# Mutating a minibinder against a Clostridium carboxidivorans DnaA N-terminal domain-containing protein

The target is a DnaA N-terminal domain-containing protein from Clostridium carboxidivorans.

Target sequence: MIFETEYESTIKSINKSVLNSLKDKYNNITISNWLFYIENSFLDQYNDLVISVPNDIIRMTIKDGFADTIEKLYRDKIKFDKLIIFIDPIYEEKVEEFLTAKEVRNISAKTSVDEMVDKRLQDINESIKRAANNGENETCLFLTTQNKKDKEIYDRINKYLNNKGYTLRYSIELGVLQISW

Starting binder sequence: SEEERQAELKRLKKLAQDAKNIYENFKEQKKQSSSSEDIKELQKNIEYIEDIASDIFEKFMEIKQ

The two are predicted to dock like this:
């Protein structure tokens, strides 16, 4: 067991208490995907409360959607100057997993262009329905084109959706497809 | 400046990759979930990321023009 200061033990207890209070307000999907990062929050040398997150999507989501609630819960329990949401480099260190030749062959054998096109069209149809149900006239999805197989999939999707009356705009650099009607 | 323009394009590409990873994770969670309440919440999160993708797309295309 690693020795911890009394102060560090207190903040860990407070983090758990705040997270438990958030569990009373938000469903498990919200907690596990957006708010769980609170568990390891700490006070820094400037007496700021720091929440470490892996990227700017998470940071913006917490800041815009949850930060006021989080701050209120913490201020009931501990004094601090500012709430800071910090994009922590610790989340960027991943050991790249190298696939064996057998695993690569299994991937190749399981997927065909036809199956991948069908899967993508199902995803697109769901996205279109969601946007249309919200009264919108466009939607965006992620679609990567990095090799000849990916380009064939895109070309078939583009042809199919154009024939159905949709307008497509695609950024290969972003891997984002915009579909409008 | 051109340097600021290229830095913003690079930032938007990173943002799109991070959003894509989160989007795919939500879709996987939705596929594995049997709870209608969880599926409904995952749907909201998928829509949210689709909105973010749209914002990134428009900003990127504006700068590229």
């Amino acid at each position: 067991m690693i020795f911890e200061t009394e102060y560090e033990s207190t903040i860990k207890s407070i983090n758990k208490s705040v997270l438990n209070s958030l569990k009373d307000k938000y469903n498990n999907i919200t907690i596990s995907n957006w708010l769980f990062y609170i568990e390891n929050s700490f006070l820094d040398q400037y007496n700021d409360l720091v929440i470490s997150v892996p990227n700017d999507i998470i940071r913006m989501t917490i800041k815009d959607g949850f930060a006021d609630t989080i701050e209120k819960l913490y201020r009931d329990k501990i004094k601090f100057d500012k709430l800071i949401i910090f994009i922590d480099p610790i989340y960027e260190e991943k050991v790249e997993e190298f696939l064996t030749a057998k695993e690569v062959r299994n991937i190749s054998a399981k997927t065909s262009v036809d199956e991948m096109v069908d899967k993508r069209l199902q995803d697109i149809n769901e996205s279109i329905k969601r946007a249309a149900n919200n009264g919108e006239n466009e939607t965006c999805l992620f679609l990567t084109t990095q090799n000849k197989k990916d380009k064939e999939i895109y070309d078939r999707i583009n042809k199919y959706l154009n024939n159905k009356g949709y307008t497509l705009r695609y950024s290969i650099e972003l891997g984002v497809l915009q579909i409008s009607w | 400046s051109e340097e600021e323009r290229q830095a913003e394009l690079k930032r938007l590409k990173k943002l799109a990759q991070d959003a894509k990873n989160i989007y795919e994770n939500f879709k996987e969670q939705k596929k594995q979930s049997s709870s209608s309440e969880d599926i409904k919440e995952l749907q909201k999160n998928i829509e949210y990321i689709e909105d973010i993708a749209s914002d990134i797309f428009e900003k990127f295309m504006e700068i590229k023009q």

All structures and binding effects described here are computed, not measured.

Trial 1. L15Y and K20G both alter the binder's first helix, where L15 rests against target D56 and I57, and K20 against target F142. The pair leaves predicted binding about the same, so the starting design remains the parent. Y15 keeps the leucine's partners, while G20, with no side chain, all but loses F142. A salt bridge appears between binder E24 and target R120, and a hydrogen bond between binder N25 and target N33 disappears. Gains and losses may simply cancel.

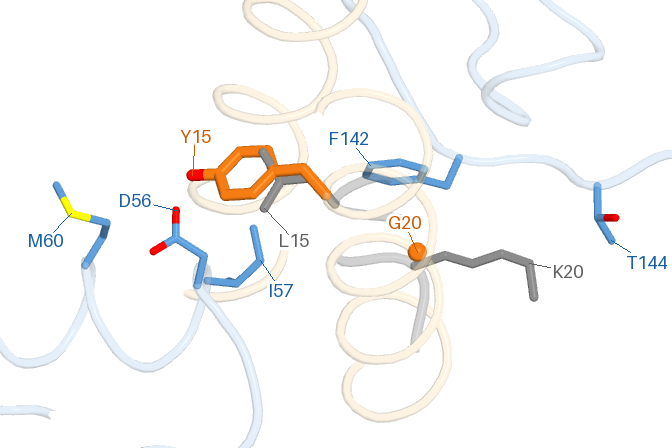
L15Y and K20G near target D56, I57 and F142, with old side chains in gray, new ones in orange and target residues in blue. The close-ups each come from a single predicted structure, whose polar contacts are dashed; the description keeps to bonds found in a majority of the models.

Trial 2. D38K reverses a charge in the binder's second helix, at a residue lying against target I29. The modelled interaction gets weaker, and the mutation is dropped. K38 still meets I29, so the local contacts do not explain the result, although binder N25 again loses its hydrogen bond to target N33.

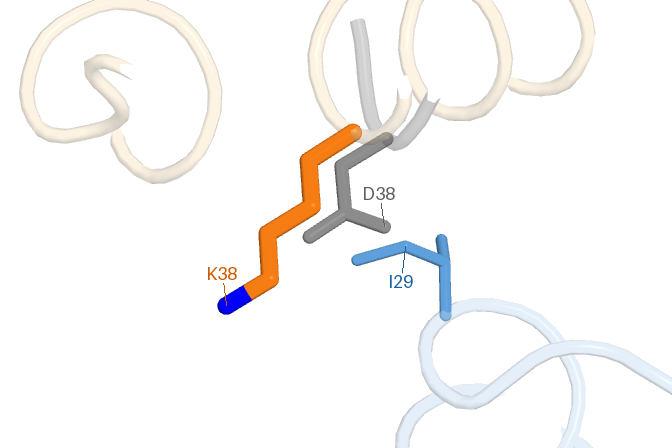
D38K beside target I29.

Trial 3. K13R and S54H are made together. Binder K13 touches target E173, while binder S54 hydrogen-bonds to target E138 and sits against C140. The combination is predicted to be harmless but no help, and the parent stays. R13 forms a salt bridge with E173, and H54 keeps the hydrogen bond while leaning on both E138 and C140. Each replacement probably does much the same job as the original.

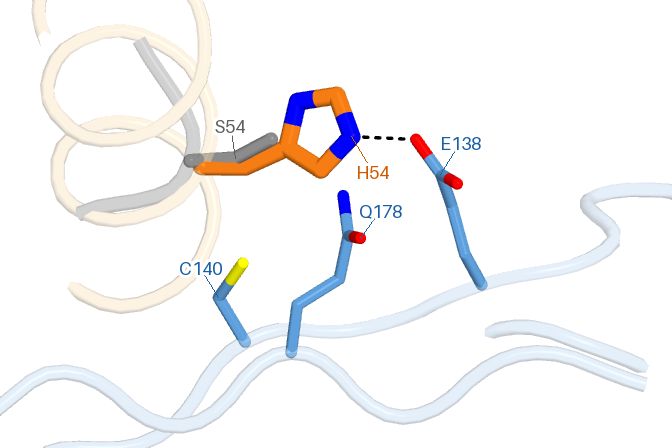
S54H with target E138, C140 and Q178.

Trial 4. Y23W enlarges a first-helix aromatic residue that contacts F142, on a strand of the target. Predicted binding hardly moves, and the mutation is not kept. The tryptophan reaches target L141 as well as F142, and binder E47 gains a salt bridge to target R130. There seems to be room for the larger ring, but little reward for it in this parent.

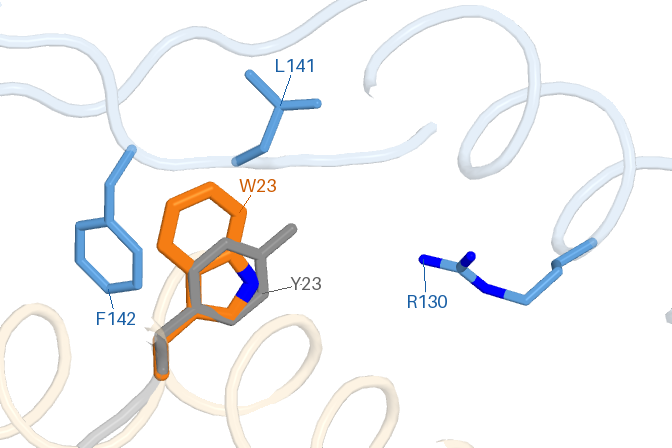
Y23W with target L141, F142 and R130.

Trial 5. K31E reverses the charge of a first-helix lysine that lies close to K119, on a target helix. The mutant is predicted to bind better and becomes the parent. E31 forms a salt bridge with K119, and binder K20 picks up a contact with target T144. The likely reason for the gain is electrostatic: one substitution both removes a repulsion between two positive charges and puts an attraction in its place.

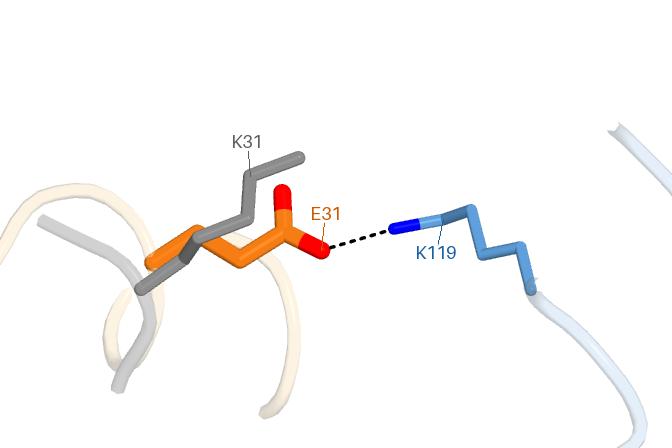
K31E opposite target K119.

Trial 6. Y23W is now tested in the parent carrying E31, where the binder's tyrosine still rests on target F142. The modelled interaction is essentially unchanged, so the tyrosine stays. As before, W23 spans target L141 and F142. Touching an additional residue does not necessarily make a better predicted binder.

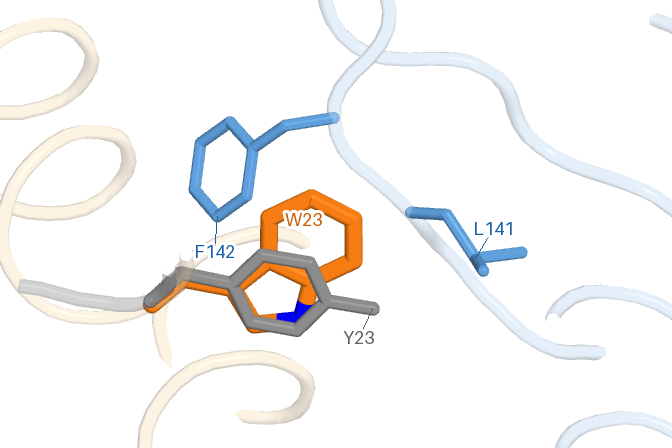
Y23W against target L141 and F142.

Trial 7. I49F and S54I put larger hydrophobic side chains on the binder's second helix. I49 contacts target F142, and S54 meets target C140 and hydrogen-bonds to E138. The double mutant is neither a better nor a poorer predicted binder, and is set aside. F49 extends to target W34 and I57 while keeping F142. I54 lies against target T139 and C140, but its side chain cannot hydrogen-bond to E138. The added nonpolar contact may be offset by lost polar interactions.

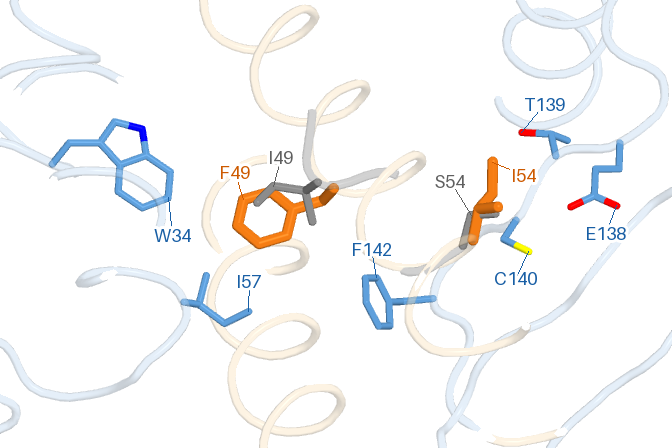
I49F and S54I among target W34, I57, E138, T139, C140 and F142.

Trial 8. A19L adds bulk to the binder's first helix, where the alanine faces target I57 and F142. No real effect on binding is expected, and the parent is retained. L19 touches the same two residues, but binder I49 trades target F142 for W34, and binder I52 loses target I57. The leucine appears to redistribute the packing in this hydrophobic patch without improving it.

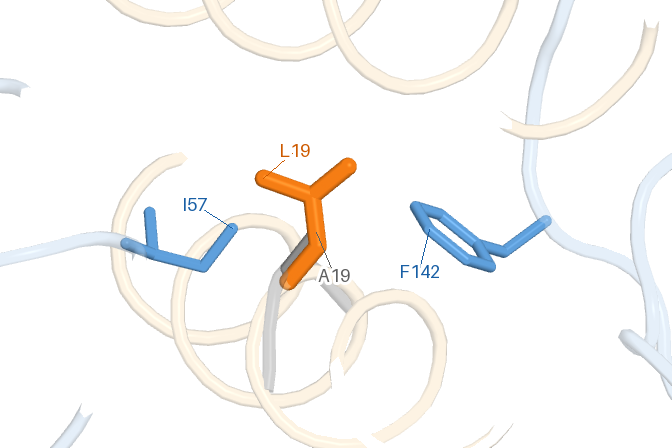
A19L with target I57 and F142.

Trial 9. L12I and Y48L alter one residue in each binder helix. L12 only grazes target L174, whereas Y48 lies against target W34 and T61 and hydrogen-bonds to T61. Together the mutations are expected to hurt, and neither is carried forward. I12 remains marginal, while L48 scarcely reaches either of the tyrosine's partners. Losing the aromatic ring and its hydroxyl is the more plausible cause, though Y48L is not tested alone.

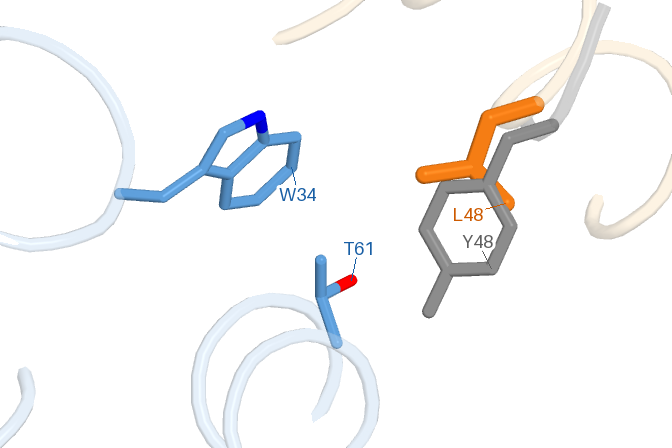
Y48L near target W34 and T61.

Trial 10. K20I and I49L change two binder residues that touch target F142, with K20 also reaching target T144. The modelled interaction gets stronger, and both mutations enter the parent. I20 keeps the lysine's partners, while L49 makes only glancing contact with target I57 and F142. Elsewhere, binder I22 meets target W34, binder E24 forms a salt bridge with target R120, and like-charge pairings at binder K30 and D51 disappear. The benefit may come from this wider readjustment, and cannot be assigned to either mutation.

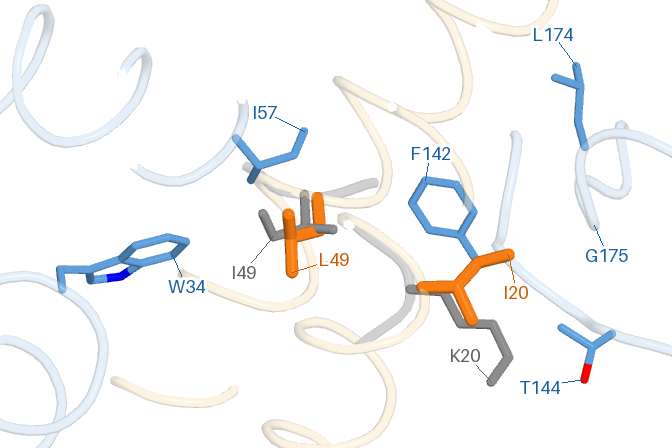
K20I and I49L with target W34, I57, F142 and T144.

Trial 11. K13R is made on its own, in a parent where binder K13 already touches target E173 and forms a salt bridge with it. The swap is predicted to be harmless, without any benefit, so the lysine is kept. R13 reproduces both interactions, which suggests that either long, positive side chain suits this acidic loop residue.

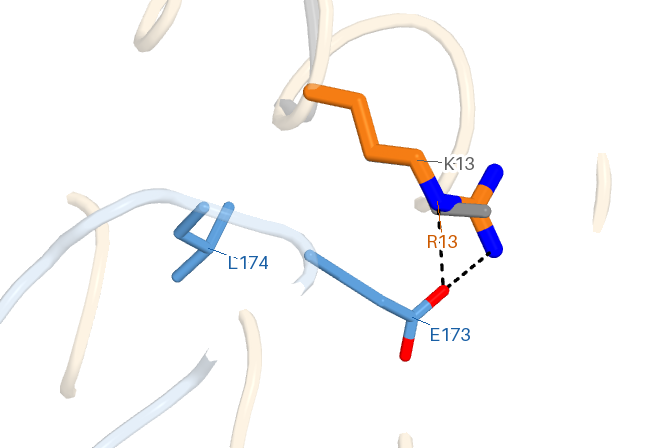
K13R near target E173 and L174.

Trial 12. I20G and Y23W shrink one residue and enlarge another about a turn apart on the binder's first helix. I20 contacts target F142 and T144, and Y23 contacts F142. This pair is predicted to be helpful, giving a new parent. G20 largely withdraws from the target, W23 covers L141 and F142, and binder K27 settles against target D123 while escaping the like charge of target R120. Y23W alone made no predicted difference in earlier parents, so context seems to matter. Glycine may leave room for the larger ring to settle, although the leucine now at binder position 49 could also contribute.

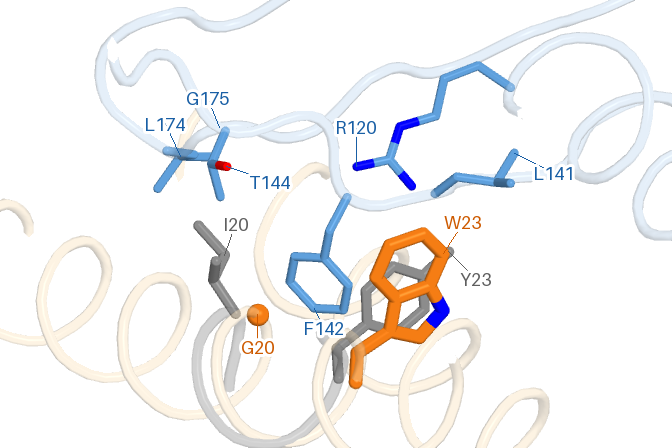
I20G and Y23W with target R120, L141, F142 and T144.

Trial 13. E41T and E50I remove two acidic residues from the binder's second helix. E41 lies against target N27 and I29 and hydrogen-bonds to T30, while E50 hydrogen-bonds to target S127. The result is a poorer predicted binder, so the parent stands. T41 keeps touching N27 and I29 but moves its hydrogen bond to N27. I50 loses the bond to S127 and only brushes the surrounding target residues. Shorter, branched side chains probably lack the reach of the glutamates, but either mutation could be responsible.

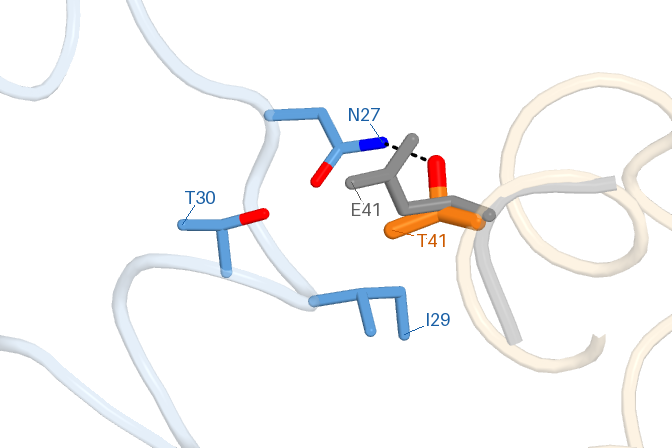
E41T with target N27, I29 and T30.

Trial 14. D18E lengthens an acidic first-helix side chain that rests against target N55. The mutant is predicted to bind worse and is discarded. E18 keeps N55, reaches target I57 and hydrogen-bonds to the backbone of target D56, so the contacts alone do not account for the loss. One possibility is that it brings its negative charge too near that of D56.

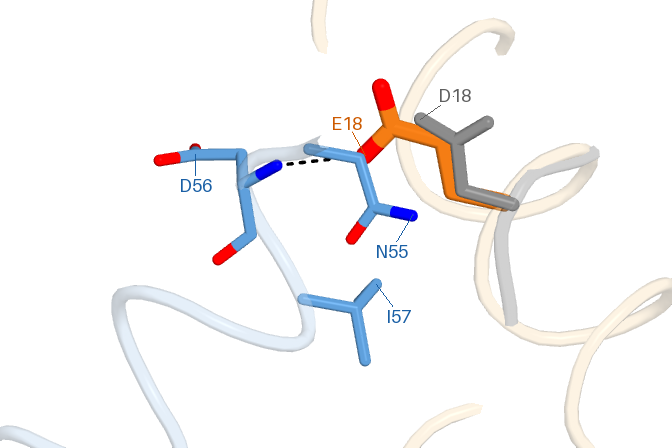
D18E beside target N55, D56 and I57.

Trial 15. W23I replaces the binder's tryptophan, which spans target L141 and F142, with a smaller aliphatic residue. The modelled interaction gets far weaker, and the parent keeps W23. I23 retains only F142. Binder I22 also loses target W34, and binder K27 loses its packing against target D123 and again lies near target R120. Since tyrosine and tryptophan both serve here, the site seems to need a broad aromatic ring, perhaps especially with only glycine at binder position 20.

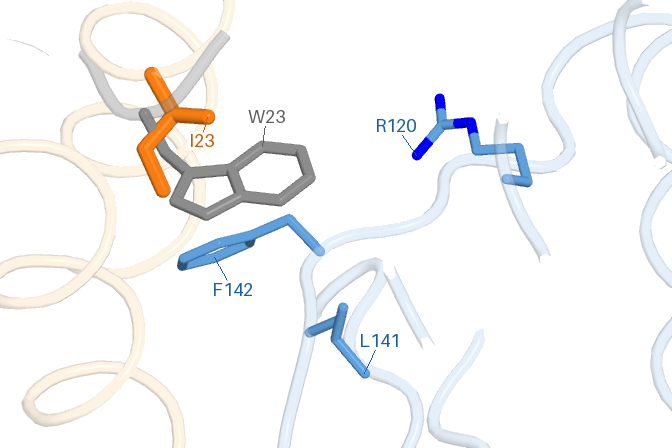
W23I with target R120, L141 and F142.

The best design is the parent from trial 12, which differs from the start by K20G, Y23W, K31E and I49L. It is predicted to bind far better than the starting design, and its interface is modelled with confidence.

Final binder sequence: SEEERQAELKRLKKLAQDAGNIWENFKEQKEQSSSSEDIKELQKNIEYLEDIASDIFEKFMEIKQ

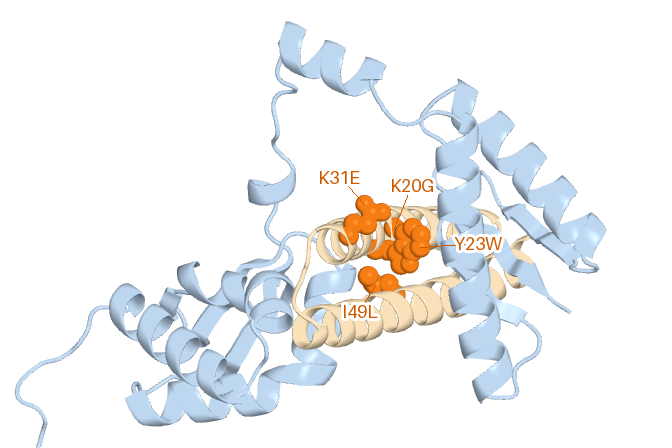
The final complex, with the target in pale blue, the binder in pale orange and the side chains that differ from the start as orange spheres.

The predictions favor a binder that covers the target's hydrophobic surface around W34, I57, L141 and F142. They call most clearly for a large aromatic residue at binder position 23, with tryptophan paired with G20 and L49 in the best combination tried. Binder A19, I22 and F26 also cover this surface, and Y48 appears worth keeping for both its ring and its hydrogen bond to target T61. Binder F57 and F60 extend the modelled interface across the target's strands and E173–L174 loop, though neither is tested.

Around this core, the predictions favor complementary charge: glutamate at binder position 31 opposite target K119, and lysine or arginine at position 13 opposite target E173. They also support keeping binder D18 and D38, and the hydrogen-bonding pair E41 and E50. The changes they argue against are a smaller aliphatic residue at 23 and probably at 48, a return to lysine at 31, lysine at 38 and glutamate at 18. Extra bulk at 15, 19 or 54 brings no predicted gain in the combinations tried.